# A nanobody against adenosylcobinamide kinase

A tyrosine on a β-strand is the only aromatic residue in this site on *Aerococcus* adenosylcobinamide kinase. Around it lie the rest of the strand, a neighbouring helix and their adjoining loops.

The target sequence is: MGKIILISGAAKSGKTQLAEEMALASSAKRLCYIATQANQHTDQEMQRRILAHQAKRSERFDTVERFKDLPGWIASQSYDGYLLDCVTLWLTNLFFAYLEKQGTAAEAFDQKIANLKAEEIRAISDYFQQEVADLLLAAQETSASLWLVTNETGWGVTPPSQLGRLFVDFYGQVNQQLAAASDEVYLAIMGLKNR

The starting nanobody is: DVQLVESGGGLVQPGGSLRLSCAASGFTVSSYEMSWFRQAPGKEREFIGAIVPGPNLQYYAVSEKGRFTISRDNSKNTLYLQMNSLRPEDTAVYYCAAAEKFPFSGSAGDWDYWGQGTLVTVSS

All structures here are computer models, and all outcomes are predictions drawn from them rather than measurements. Numbering runs sequentially along each chain, not by an antibody scheme.

That tyrosine, target Tyr186, meets the binder's framework at Phe47 and Val62. Binder Gln58 and Tyr60 hydrogen-bond to the same strand, backbone to backbone, at target Ile189 and Leu187. Each mutant below is made from the best design so far and compared with it.

## CDR3 beside the target tyrosine

Q: In the binder's CDR3, Phe102 grazes target Ala25 and Ser105 grazes target Tyr186. After Phe102 to Pro and Ser105 to Thr, is the binder predicted to attach better?

A: Yes, far better, and both substitutions are carried forward. Pro102 still grazes Ala25, Thr105 brushes target Glu184 and Tyr186, and binder Leu57 gains contact with target Gln17. These more constrained residues may steady the loop, though neither can be credited alone.

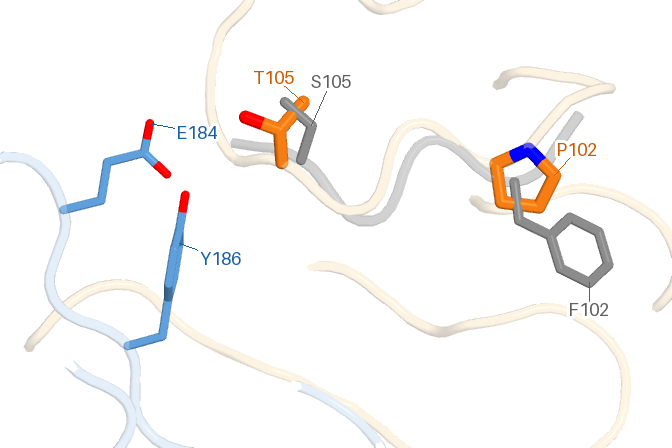
Phe102 to Pro and Ser105 to Thr near target Glu184 and Tyr186, with old side chains gray, new ones orange and target residues blue. These views use one predicted model apiece and draw its polar contacts as dashes; the text counts only contacts that most of the models share.

Q: Binder Gly106 hydrogen-bonds through its backbone to target Tyr186. Does the Gly106 to Ile mutant show enhanced predicted affinity?

A: No, it is greatly diminished. The model finds no reliable placement for the binder, probably because a branched side chain has no room so near the tyrosine.

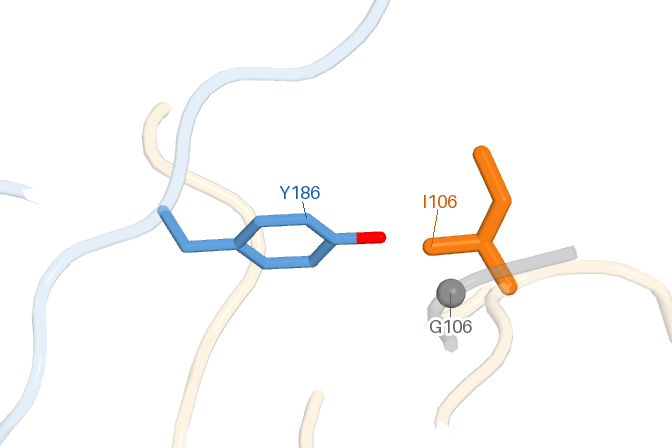
Gly106 to Ile beside target Tyr186.

## CDR2 and CDR3 along the helix and strand

Q: Tyr59, in the binder's CDR2, rests against target Leu18, Met22 and Tyr186. Following Tyr59 to Leu, how does modelled binding compare with the best design so far?

A: It is far worse, with no dependable pose. Leucine is hydrophobic too, but may lack the reach to bridge helix and strand.

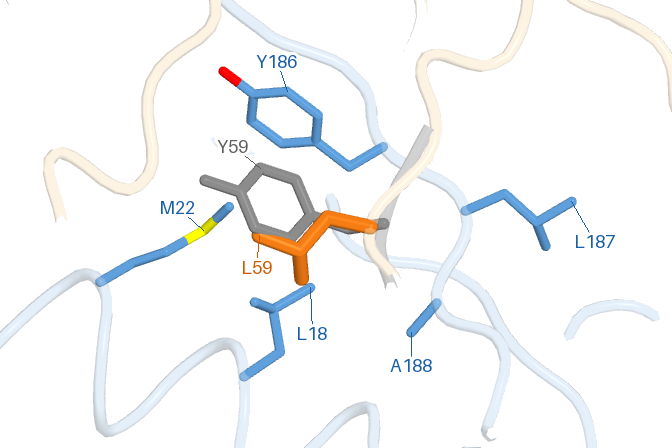
Tyr59 to Leu, overlaid on the earlier pose, with target Leu18, Met22 and Tyr186.

Q: Binder Asn56, in CDR2, hydrogen-bonds to target Gly191 and Leu192, while Phe104, in CDR3, covers target Glu21, Met22 and Ala25. Do Asn56 to Gly and Phe104 to Leu together favour or disfavour predicted binding?

A: They strongly disfavour it, leaving the binder's position uncertain. Lost polar contact or lost aromatic packing could each be responsible.

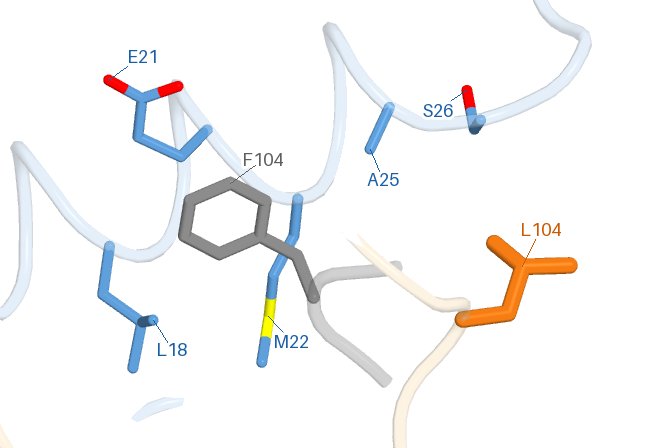
Phe104 to Leu, overlaid on the earlier pose, with target Glu21, Met22 and Ala25.

Q: Binder Tyr59 spans target Leu18, Met22 and Tyr186. Does the Tyr59 to Asn mutant retain less computed affinity?

A: Yes, much less, and no convincing complex emerges. A short polar amide seems a poor match for these largely nonpolar neighbours.

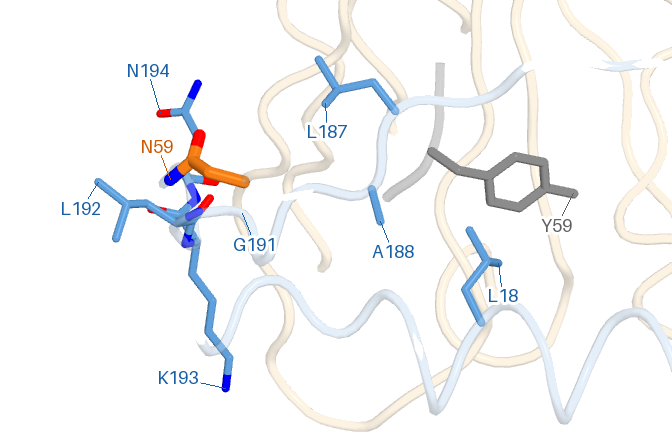
Tyr59 to Asn, overlaid on the earlier pose, with target Leu18, Leu187 and Ala188.

Q: Tyr59 to Asp replaces the same binder ring with an acid. Is modelled complex formation favoured or disfavoured?

A: It is heavily disfavoured, with no trustworthy pose. Aspartate presumably gives up the ring's packing and adds a charge that is costly to bury.

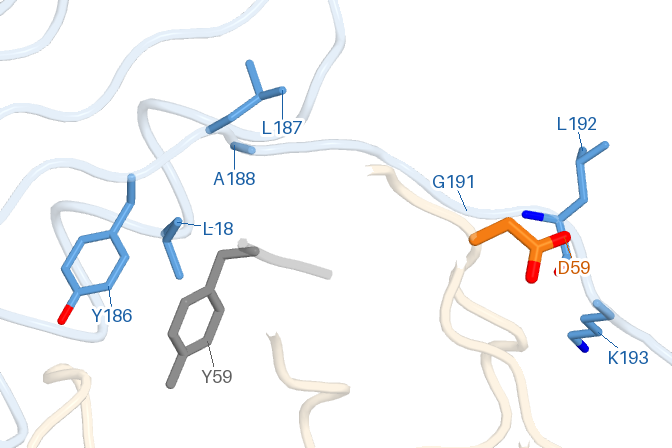
Tyr59 to Asp, overlaid on the earlier pose, with target Leu18 and Tyr186.

Q: Binder Phe104 lies on the target helix at Glu21, Met22 and Ala25. After Phe104 to Tyr, is the binder expected to attach better?

A: Yes, and Tyr104 joins the best design so far. It touches the same residues, so contacts alone do not explain the gain. Its hydroxyl may suit the polar surroundings of Glu21.

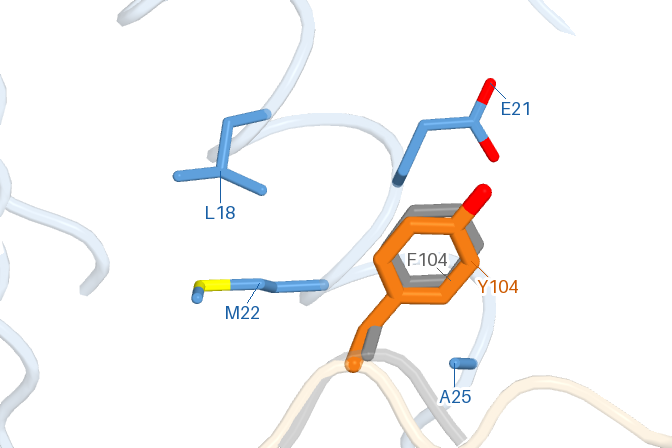
Phe104 to Tyr with target Leu18, Glu21, Met22 and Ala25.

Q: Tyr59 to Phe removes the hydroxyl from the binder ring that meets target Leu18, Met22 and Tyr186. Does this mutant show enhanced predicted affinity?

A: No, it is sharply diminished, although Phe59 keeps those neighbours. The hydroxyl therefore seems important, but the contacts do not reveal why.

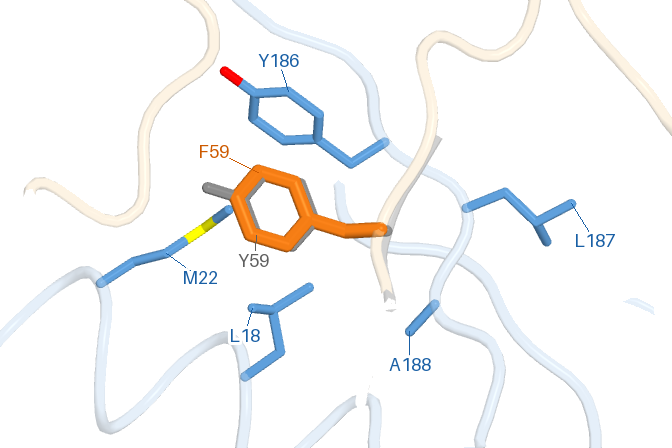
Tyr59 to Phe with target Leu18, Met22 and Tyr186.

Q: Binder Gln58 pairs its backbone with target Ile189, and binder Tyr104 covers target Glu21, Met22 and Ala25. Following Gln58 to Ile and Tyr104 to Phe, how does computed binding compare?

A: It is far worse, though these contacts all persist. Phe104 has already ranked below tyrosine and probably explains part of the drop; Ile58 may add to it.

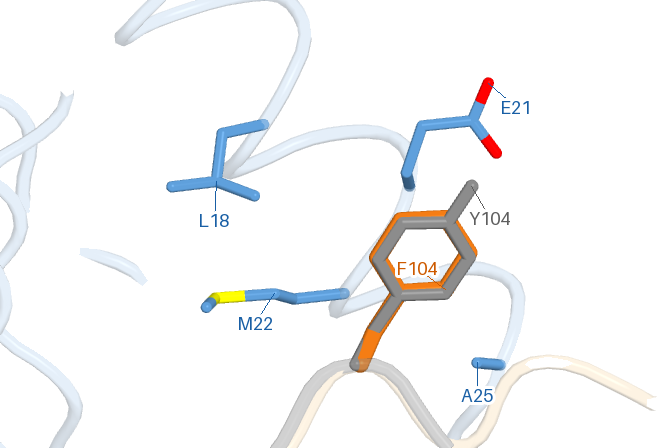
Tyr104 to Phe with target Glu21, Met22 and Ala25.

Q: The backbone of binder Gly106 bonds to target Tyr186. Does Gly106 to Asp favour or disfavour predicted binding?

A: It strongly disfavours it, and the binder cannot be placed reliably. Since isoleucine fares similarly, the position probably needs glycine's small size or backbone freedom.

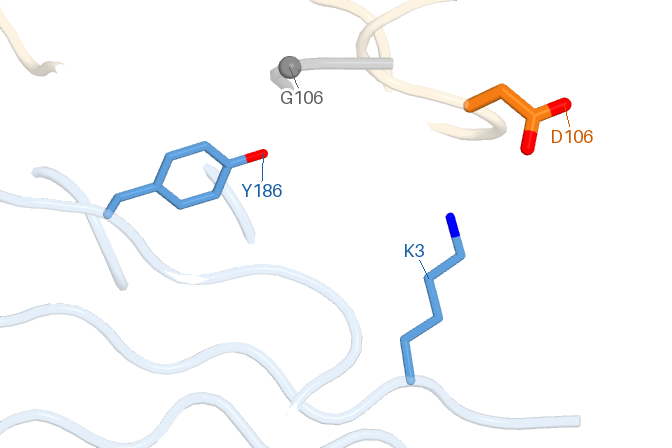
Gly106 to Asp, overlaid on the earlier pose, with target Lys3 and Tyr186.

Q: Binder Tyr104 leans on target Glu21, Met22 and Ala25, while Thr105 brushes target Glu184 and Tyr186. With Tyr104 to His and Thr105 to Gly, does the mutant retain less modelled affinity?

A: Yes, far less. His104 makes no lasting contact, and Gly105 only skims target Met22 and Tyr186. A smaller, more polar ring, a looser loop, or both may be the cause.

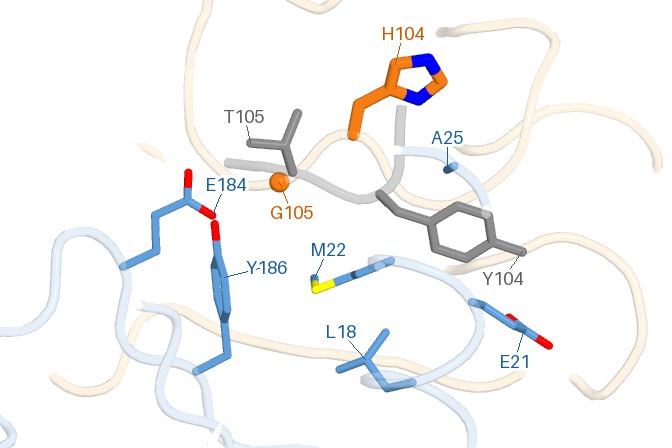
Tyr104 to His and Thr105 to Gly with target Glu21, Met22, Glu184 and Tyr186.

## CDR2 between the target loops

Q: Binder Asn56 bonds to target Gly191 and Leu192, and binder Leu57 nestles among target Gly14, Gln17, Leu18 and Met190. Is predicted complex formation favoured or disfavoured by Asn56 to Asp with Leu57 to Phe?

A: It is strongly disfavoured. Asp56 keeps only the backbone bond to Gly191, and Phe57 loses Gly14. This mutant alone cannot separate the two effects.

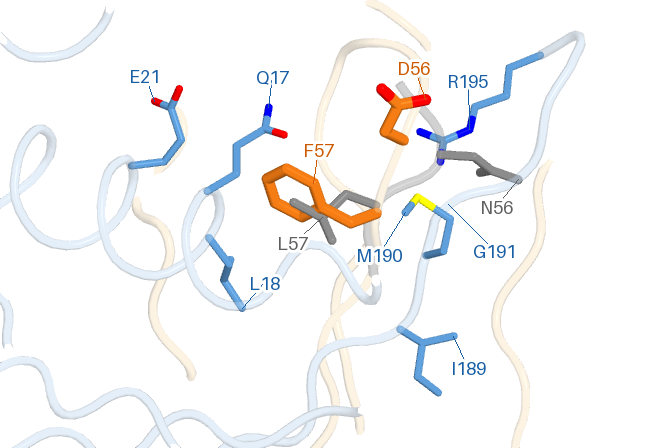
Asn56 to Asp and Leu57 to Phe with target Gln17, Leu18, Met190 and Gly191.

Q: Leu57 to Phe alone changes the binder residue lying among target Gly14, Gln17, Leu18 and Met190. Is the binder predicted to attach better?

A: No, far less well, so this substitution suffices for a large loss. Phe57 keeps the other neighbours but loses Gly14, suggesting that a rigid ring fits this recess less well than leucine.

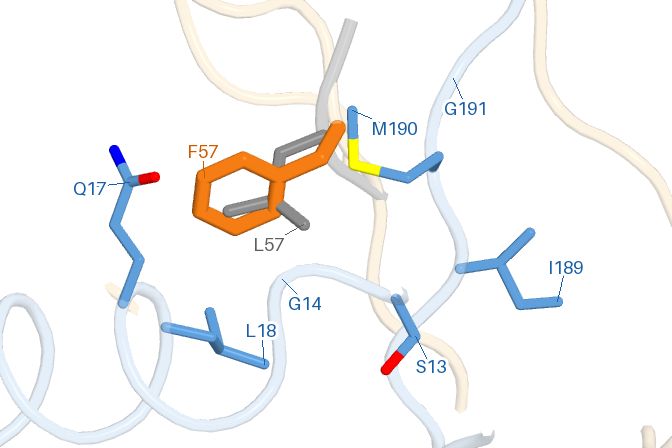
Leu57 to Phe with target Gly14, Gln17, Leu18 and Met190.

Q: Nearby, binder Tyr59 contacts target Leu18, Met22 and Tyr186. Does the Tyr59 to Arg mutant show enhanced computed affinity?

A: No, it is greatly diminished, and the pose is unresolved. Arginine has length, but its flexible, charged side chain probably cannot stand in for a phenol ring.

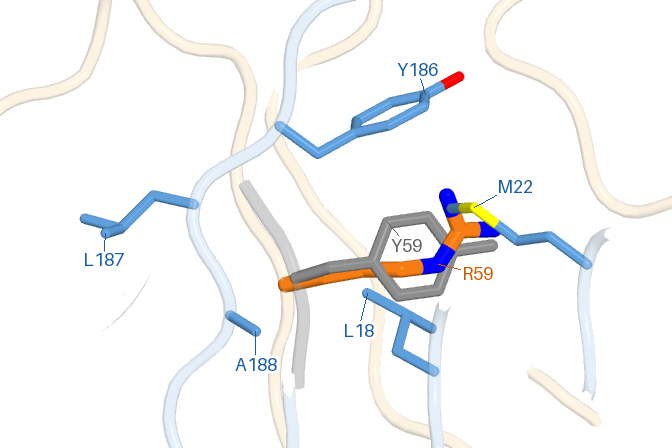
Tyr59 to Arg, overlaid on the earlier pose, with target Leu18, Met22 and Tyr186.

Q: Binder Pro55 lightly touches target Gln17. Following Pro55 to Asn, how does predicted binding compare with the best design so far?

A: It is better, and Asn55 is carried forward. Contact with Gln17 stays marginal and does not explain the gain. Removing proline may let CDR2 settle more comfortably.

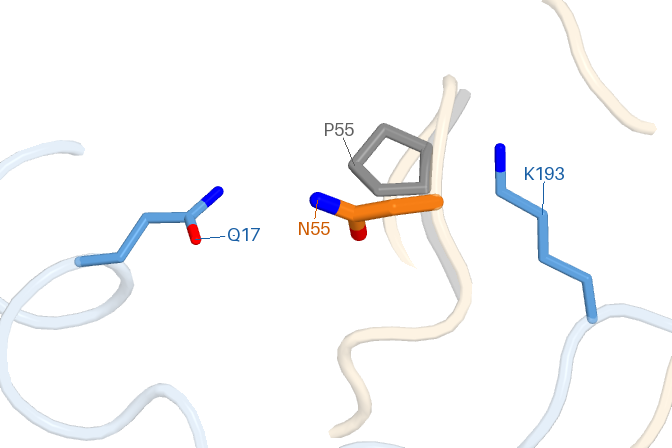
Pro55 to Asn with target Gln17 and Lys193.

Q: Binder Asn56 now lies along target Gly191, Leu192 and Lys193, hydrogen-bonding to the first two. Does Asn56 to Asp favour or disfavour modelled binding?

A: Neither, it seems, so Asn56 stays. Asp56 keeps the packing and the Gly191 bond, and bonds to the backbone of Lys193 instead of Leu192. Its similar shape likely makes the exchange tolerable.

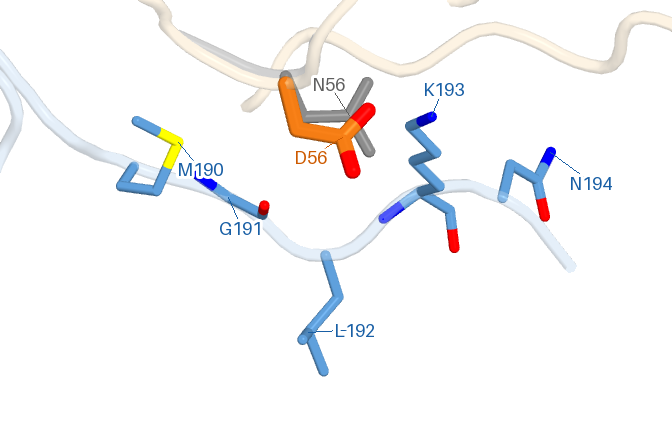
Asn56 to Asp with target Gly191, Leu192 and Lys193.

Q: With Asn55 in place, binder Leu57 still meets target Gly14, Gln17, Leu18 and Met190. Does the Leu57 to Phe mutant retain less predicted affinity in this setting?

A: Yes, much less, and no credible pose is found. The altered loop apparently does nothing to accommodate the ring.

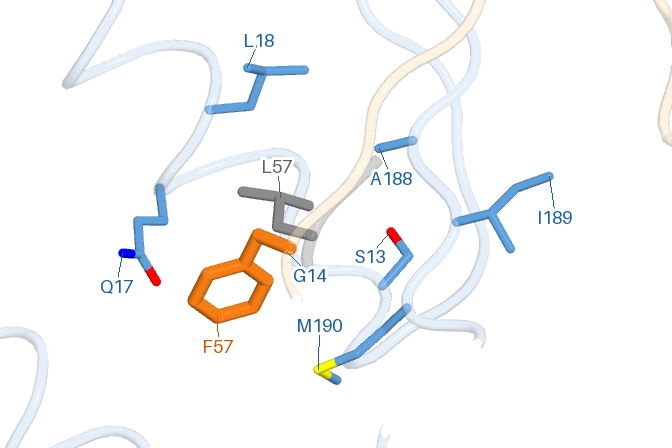
Leu57 to Phe with target Ser13, Gly14, Gln17, Leu18 and Met190.

## The whole interface

The best design overall carries Pro55 to Asn, Phe102 to Pro, Phe104 to Tyr and Ser105 to Thr. It is predicted to bind far better than the start, and its interface is modelled with confidence.

Its sequence is: DVQLVESGGGLVQPGGSLRLSCAASGFTVSSYEMSWFRQAPGKEREFIGAIVPGNNLQYYAVSEKGRFTISRDNSKNTLYLQMNSLRPEDTAVYYCAAAEKPPYTGSAGDWDYWGQGTLVTVSS

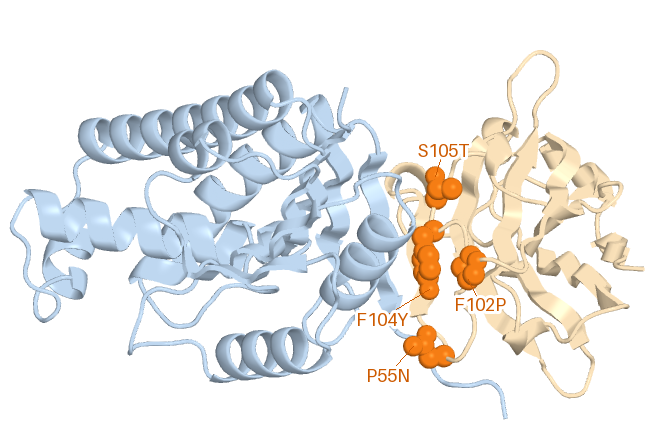
The final complex, with the target pale blue, the binder pale orange and side chains that differ from the start as orange spheres.

The predictions favour a binder whose backbone, at positions 56, 58 and 60, pairs with target Gly191, Ile189 and Leu187, while its Phe47, Val62 and Gly106 gather around target Tyr186. Against the target helix, they favour leucine at binder position 57 and tyrosine at both 59 and 104. Position 56 accepts asparagine or aspartate. At the binder's edges, Asn55 is preferred, as is Pro102 together with Thr105.

They argue against phenylalanine at 57, a bulky or charged side chain at 106, and every replacement tried for Tyr59, even the loss of its hydroxyl alone. Leucine and histidine at 104 also look unfavourable, though each appears only alongside another substitution.